# Fitting a nanobody to a head-to-tail stopper

The surface in question, on the head-to-tail stopper protein from Micrococcales, combines a short helix near the N-terminus with neighbouring strands and loops. It offers a nanobody hydrophobic side chains flanked by charged ones. All structures and binding effects here are computed predictions, not measurements.

Target sequence: MSDELADFYVHTVTVETHQGTNGYGADVLEAPHILTPPDTGCFVERKRRLVRDKAGEQVVSETTVYTYRDAEPLFTVDSVVTIDGVASRVLTVAVSDSGGLELPDHIAVYLT

Starting nanobody: QVQLVETGGGLVQAGGSLRLSCAASGSILGFELMGWFRQAPGKEREFVATIEWSDDSTYYADSVKGRFTISRDNGKNMVYLQMHSLKPEDTAIYYCAALVPRDPKSLILKVYWGQGTQVTVSS

Folding the sequences together gives this model.
Amino acid sequence: MSDELADFYVHTVTVETHQGTNGYGADVLEAPHILTPPDTGCFVERKRRLVRDKAGEQVVSETTVYTYRDAEPLFTVDSVVTIDGVASRVLTVAVSDSGGLELPDHIAVYLT
Amino acid sequence: QVQLVETGGGLVQAGGSLRLSCAASGSILGFELMGWFRQAPGKEREFVATIEWSDDSTYYADSVKGRFTISRDNGKNMVYLQMHSLKPEDTAIYYCAALVPRDPKSLILKVYWGQGTQVTVSS
């Protein structure tokens, strides 16, 4: 796991990856994965941002998690992310912007 | 580009105090986070403290909790590390670092590092 932000990944989160809904409309979540220093980790930012949800509607994200590019598969839309005992849902994930000069080595995960 | 300049390093006896300052310039997009790291001879650079720019949330390495305080000036691009109860083990080059948005329409972050300032704690 390598990216230029790695020194800053000093926070711990737990993610339960959303796999879909079952035939009764209930969420199907994977067992918790823990991202924690020193081997994994993330940077948690408490910052209000407007993002678009999976339906394309503008919604407010209250928290952003920055972490390794390779962790992207853990953070599907509606995955549950727990930080300091408080659970939030993934609204969207930003990976790379075609306007950038180089691909980022990290992702930004926007939470409710 | 962003430039970070550390000041306040020096020689101090064990049990003493120092205050490090970091002046940041060159960012028109602001900061997401600023922090302090340190590197002792023969060791890897290690985390010391960070402060989130949006709400001033702080986080500290266990080895410095209760002895070091990170803070910033509201309205200025200045970050401070107040160090108390210094130990010989705190001897290192201390680096200021910043996470800065690279592109206003994306949240791609870029890391900038200062040149470092030497802190030496004698027994």

Numbering is sequential along each chain and follows no antibody scheme. Target residues are labelled as such, and all others are the binder's. Each variant is built on, and compared with, the working design, meaning the best so far.

## CDR3 and the neighbouring loops

If we introduce Ile108Leu, what we see is tighter predicted binding. In CDR3, Ile108 only grazes target Asp97 and His106, whereas leucine settles against target Ala94, Ser96, Pro104, His106, Ile107 and Ala108. Moving the branch away from the backbone probably improves the fit. Hydrogen bonds also appear from Ser106 to target Asp97 and from the Leu107 backbone to target Tyr110. The edit is kept.

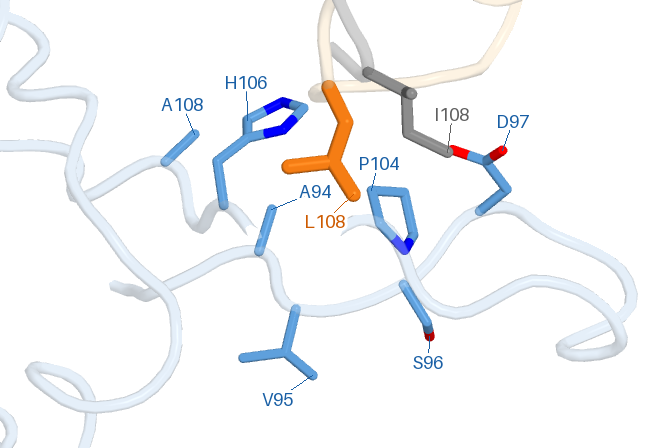
Ile108Leu, with the old side chain gray, the new one orange, and target residues including Ala94, Pro104 and His106 blue. In every panel, a dashed line is a polar contact in that particular model; the text follows the consensus of the predictions, so the two can differ.

Assessed against the target, Asp55Glu + Tyr59Phe + Leu99Arg is predicted to bind far less strongly. In the working design, CDR2's Asp55 brushes target Arg46 and Tyr59 rests on target His11, while CDR3's Leu99 lies against target Leu5, Phe8 and Phe43. The variant has no reliable placement. A charge in that greasy patch is a plausible cause, but this combination cannot isolate it.

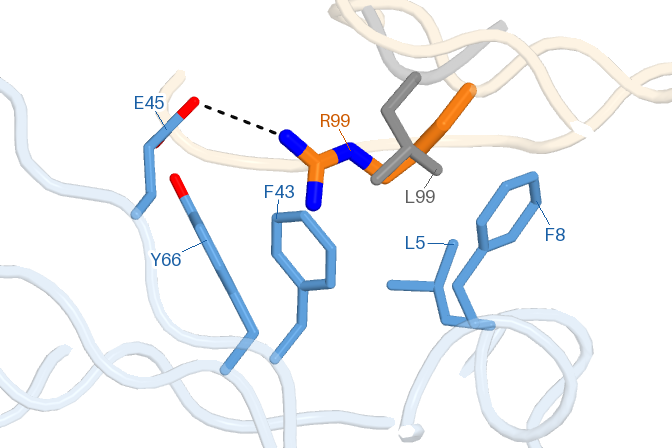
Leu99Arg beside target Leu5, Phe8 and Phe43.

Pro101Tyr makes predicted binding much weaker. Pro101 in CDR3 has no lasting target contact, and the variant cannot be placed with confidence, so contacts do not explain the loss. Proline may help hold the loop's shape.

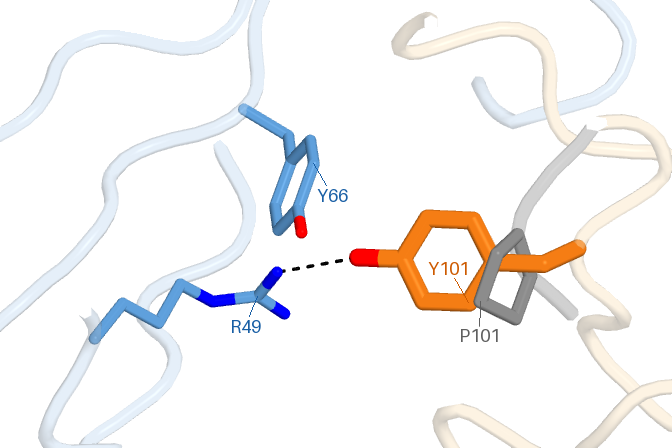
Pro101Tyr with target Arg49 and Tyr66.

Val111Arg improves predicted binding and joins the working design. Like valine, arginine at this CDR3 position lies against target Glu4 and Phe8, but it adds a hydrogen bond to that glutamate's backbone. Its long stem seems to preserve packing while supplying a polar tip. Elsewhere, Asp103 gains a hydrogen bond to target Ser98, while Glu32 stops packing against target Glu45 and Glu52 comes close to that like charge.

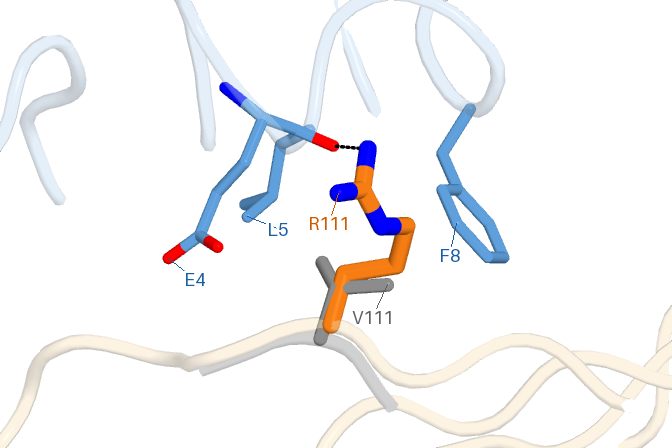
Val111Arg beside target Glu4, Leu5 and Phe8.

If we introduce Pro101Tyr with Arg111 in place, we see far looser predicted binding. Again no dependable complex emerges, which fits the idea that the loop relies on proline's restricted backbone.

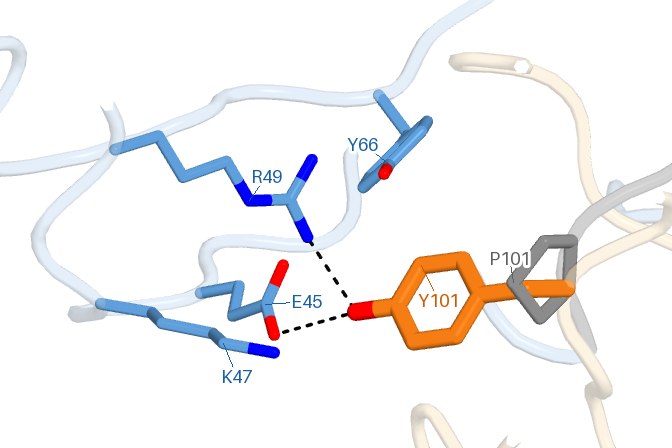
Pro101Tyr with target Glu45, Lys47, Arg49 and Tyr66.

The Tyr59Thr + Asp103Leu + Lys110Tyr variant is computed to bind much less strongly than the working design. It replaces the ring lying on target Val10 and His11, the hydrogen-bond partner of target Ser98, and a lysine salt-bridged to target Glu4. Its binding arrangement is uncertain, and no single edit can be blamed.

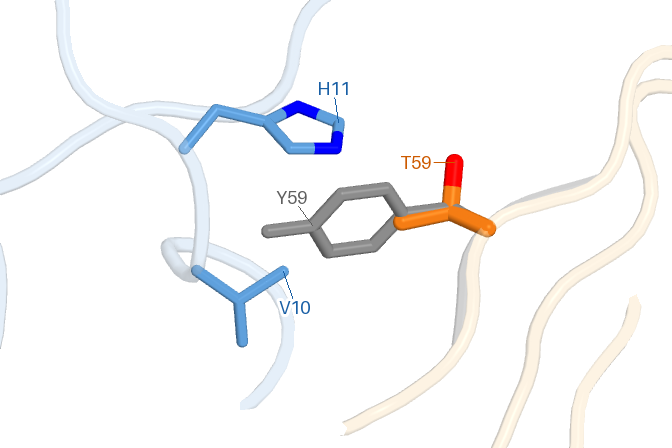
Tyr59Thr, laid onto the earlier design's pose, with target Val10 and His11.

## The leucines of CDR3

Leu107Val makes modelled binding weaker. Leucine touches target Ala94 and Tyr110, and its backbone hydrogen-bonds to the latter. Valine retains only the packing against that tyrosine, suggesting it is too short for the site. The salt bridge from Arg102 to target Glu102 also disappears.

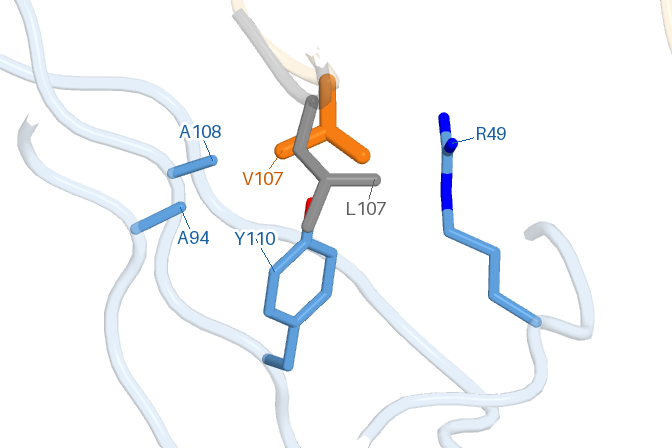
Leu107Val with target Ala94, Ala108 and Tyr110.

Leu99Ala weakens predicted binding. Where leucine reaches target Leu5, Phe8 and Phe43, alanine merely skims the first two. The hydrophobic patch is probably left underfilled, and a new salt bridge from Arg111 to target Asp7 does not make up for it.

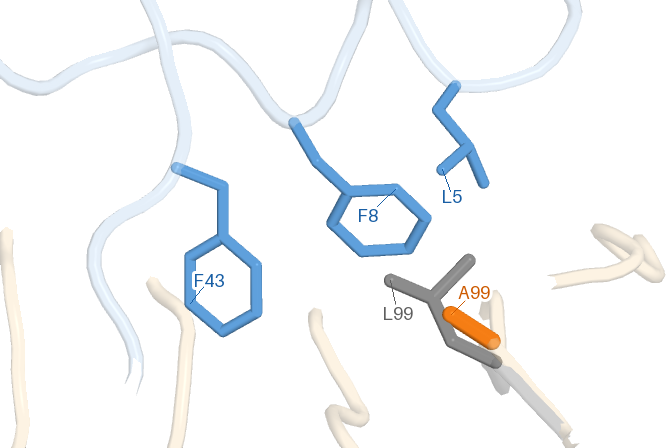
Leu99Ala with target Leu5, Phe8 and Phe43.

With Leu109Ile, what we see is much looser predicted binding. Both isomers contact target Leu5 and Tyr66, but isoleucine loses the backbone hydrogen bond to target His106, and Arg102 lets go of target Glu102 and Pro104. Branching next to the backbone may shift the loop.

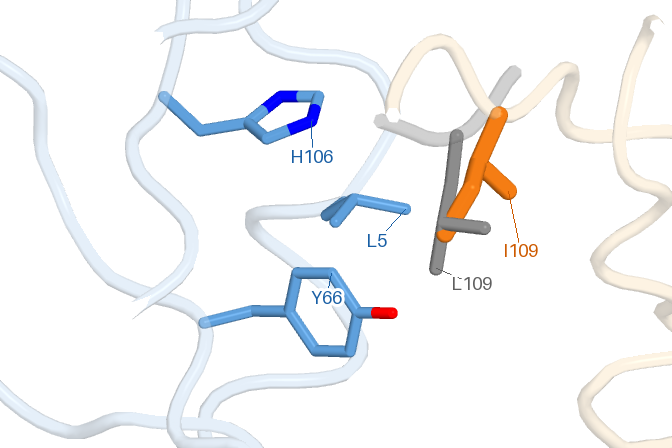
Leu109Ile with target Leu5, Tyr66 and His106.

## The hydrophobic patch and its polar rim

For Ser54Thr + Tyr59Thr + Arg102His, computed binding falls far below that of the working design. Thr54 still touches target Lys47, while Thr59 trades packing against target Val10 and His11 for a hydrogen bond to the histidine. In CDR3, Arg102 forms salt bridges with target Glu4 and Glu102 and leans on target Pro104, whereas His102 hardly reaches target Glu102. Either loss could matter.

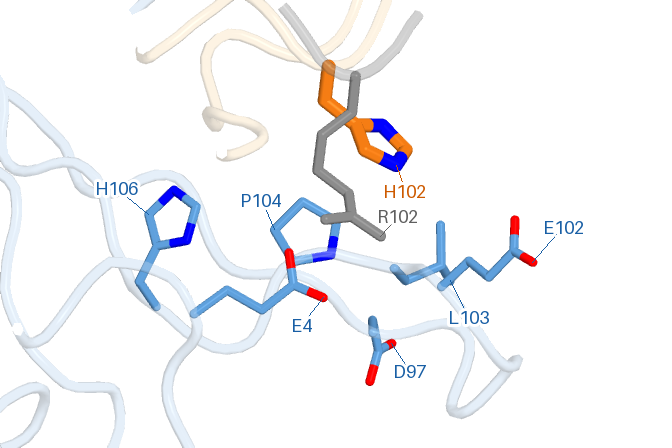
Arg102His with target Glu4, Glu102 and Pro104.

Leu99Arg alone makes predicted binding far weaker. No trustworthy arrangement replaces leucine's contacts with target Leu5, Phe8 and Phe43. This edit is therefore damaging by itself, presumably because burying a charge among nonpolar groups is costly.

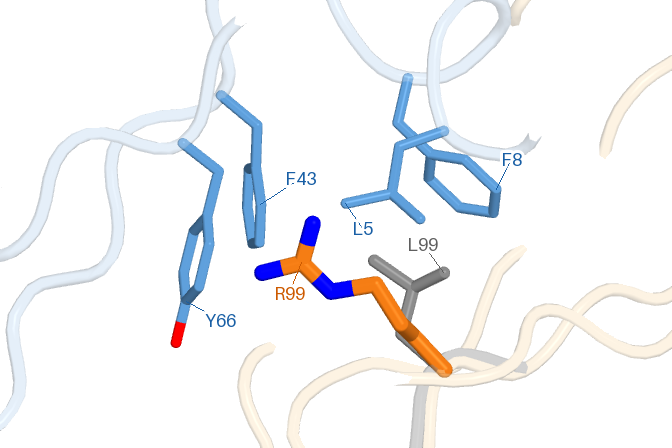
Leu99Arg, laid onto the earlier design's pose, with target Leu5, Phe8 and Phe43.

Leu99Thr greatly weakens modelled binding. Threonine keeps contact with target Leu5 and Phe8 but misses target Phe43, and Arg102 exchanges its previous partners for target Asp105. Since the smaller alanine costs less, polarity or branching probably matters beyond the lost bulk.

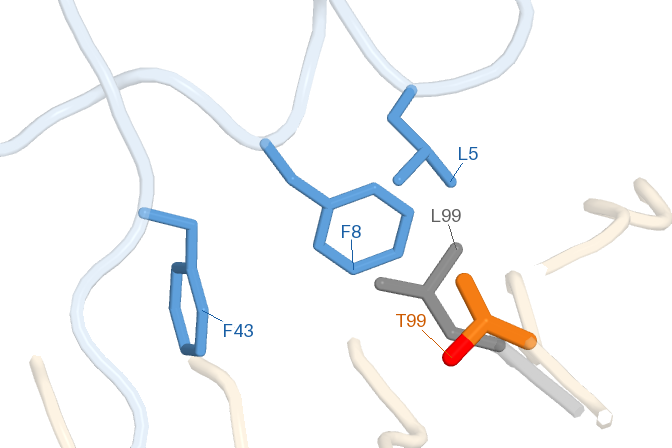
Leu99Thr with target Leu5, Phe8 and Phe43.

If we introduce Glu32Tyr, we can expect far looser binding. Glu32 in CDR1 sits near the like charge of target Glu45 but forms salt bridges with target Lys47 and Arg49. The tyrosine variant has no convincing placement, leaving open whether the trouble is the lost charge or the bulky ring.

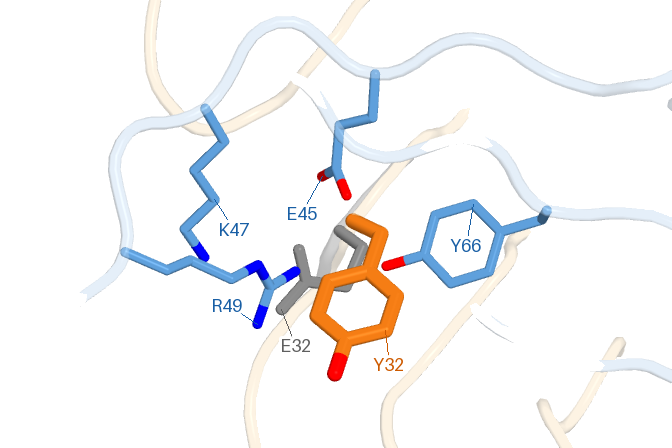
Glu32Tyr, laid onto the earlier design's pose, with target Glu45, Lys47 and Arg49.

The Arg102Trp variant is predicted to bind much less strongly. Tryptophan only brushes target Glu102, giving up arginine's salt bridges and its contact with target Pro104. As with histidine, a ring seems a poor substitute for a flexible positive side chain between acidic residues.

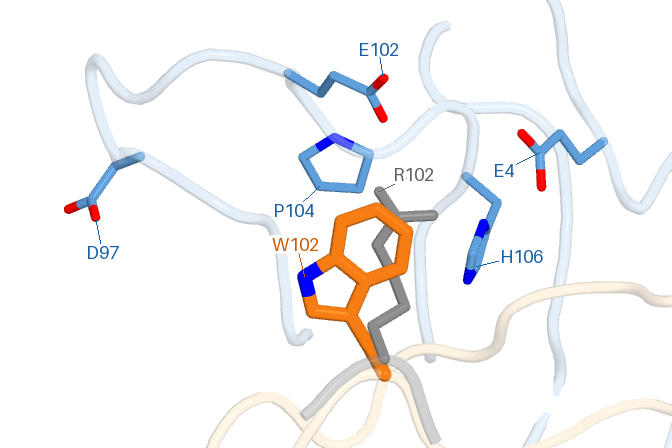
Arg102Trp with target Glu4, Glu102 and Pro104.

Tyr59Leu makes computed binding much weaker. Leucine still lies on target Val10 and His11, so local contacts do not explain the drop. Arg102 loses target Glu102 and Pro104, and Asp103 loses target Ser98, hinting that tyrosine helps set the angle of the whole binder.

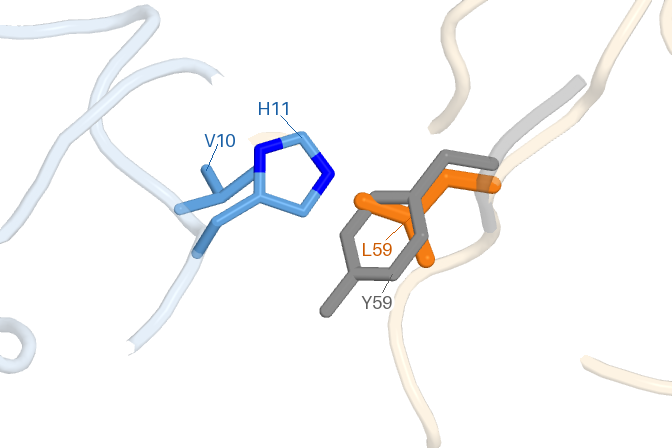
Tyr59Leu with target Val10 and His11.

## Along the target's strand and helix

Glu52Asp + Asp103Pro + Arg111Ala weakens predicted binding. In CDR2, the shorter Asp52 loses the hydrogen bond to the backbone of target Arg46 yet stays near the negative target Glu45. Pro103 gives up the bond to target Ser98. Ala111 loses target Phe8, though it still touches target Glu4 and bonds to it through its own backbone. The separate costs are unknown.

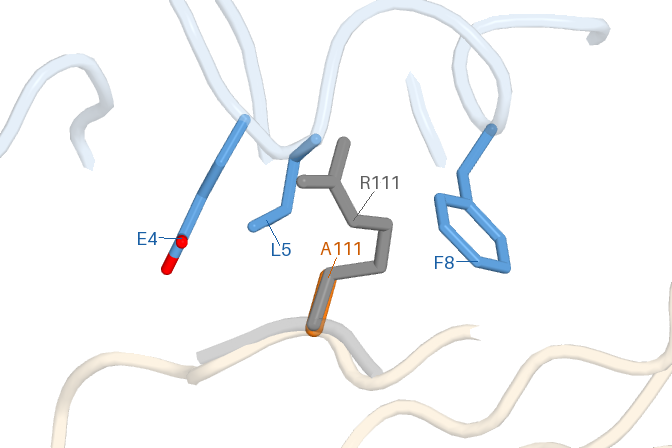
Arg111Ala with target Glu4, Leu5 and Phe8.

If we introduce Leu33Val, we see tighter predicted binding, and the edit carries forward. Either side chain at this CDR1 position meets target Phe8 and Phe43. With valine, Thr50 gains contact with target Phe43 as Leu99 loses it, and Lys110 drops its salt bridge to target Glu4. The smaller residue may let the surfaces settle together, though the contacts give no clear cause.

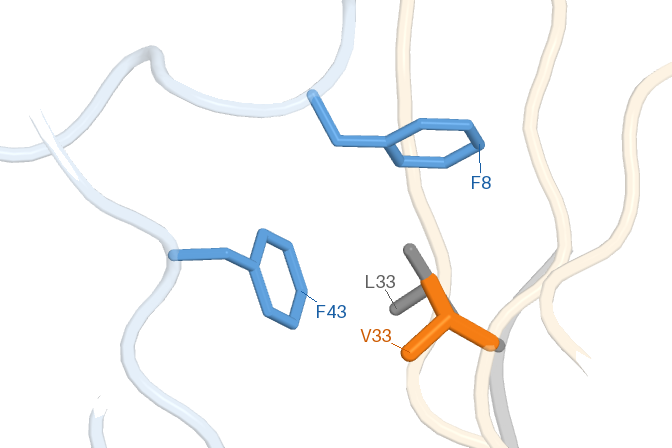
Leu33Val with target Phe8 and Phe43.

Assessed against the target, Glu32Val + Glu52Gln + Asp103Asn is predicted to bind more strongly than the working design, and all three edits are kept. Val32 gives up the salt bridges to target Lys47 and Arg49 and rests against target Glu45. Gln52 keeps the hydrogen bond to the target backbone at Arg46 and adds one at target Val44, as suits an amide that can both donate and accept. Asn103 loses its bonds to target Ser98 and just grazes target Asp97.

Each edit removes a negative charge near target Glu45 or Asp97, so reduced repulsion is a reasonable explanation, though none earns individual credit. Position 32 can evidently do without its charge here, which suggests that tyrosine's problem is bulk.

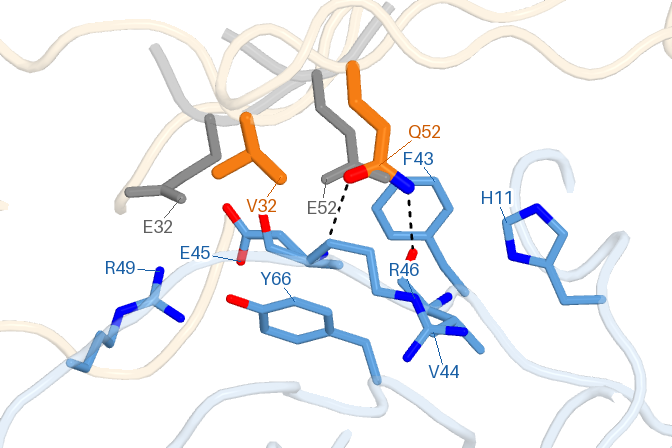
Glu52Gln and Glu32Val with target Phe43, Val44, Glu45, Arg46 and Arg49.

## The whole interface

The best design overall carries Glu32Val + Leu33Val + Glu52Gln + Asp103Asn + Ile108Leu + Val111Arg. Its interface is modelled with confidence, and its predicted binding is far better than the starting nanobody's.

Final sequence: QVQLVETGGGLVQAGGSLRLSCAASGSILGFVVMGWFRQAPGKEREFVATIQWSDDSTYYADSVKGRFTISRDNGKNMVYLQMHSLKPEDTAIYYCAALVPRNPKSLLLKRYWGQGTQVTVSS

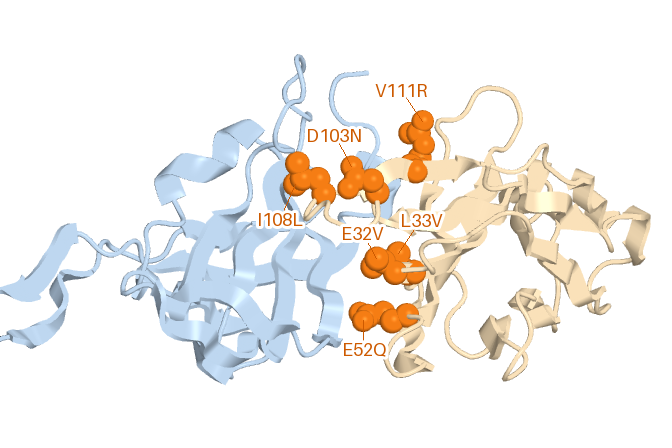
The final complex, with the target pale blue, the binder pale orange, and side chains that differ from the start as orange spheres.

The predictions favor nonpolar cover for target Leu5, Phe8 and Phe43, supplied by Val33, Leu99 and Leu109. Framework residues Phe37, Arg45, Phe47 and Trp113 add contacts around the helix, though no variant tests them. Leucine is preferred at binder positions 107, 108 and 109 over the beta-branched alternatives tried.

Around that core, they favor Tyr59 over target Val10 and His11, proline at 101, and arginines at 102 and 111 near target Glu4. As a set, neutral residues suit positions 32, 52 and 103, with Gln52 bonding to the target's strand backbone. The changes to avoid are a small, polar or charged residue at 99, tyrosine at 32 or 101, a ring at 102, and a smaller side chain at 59.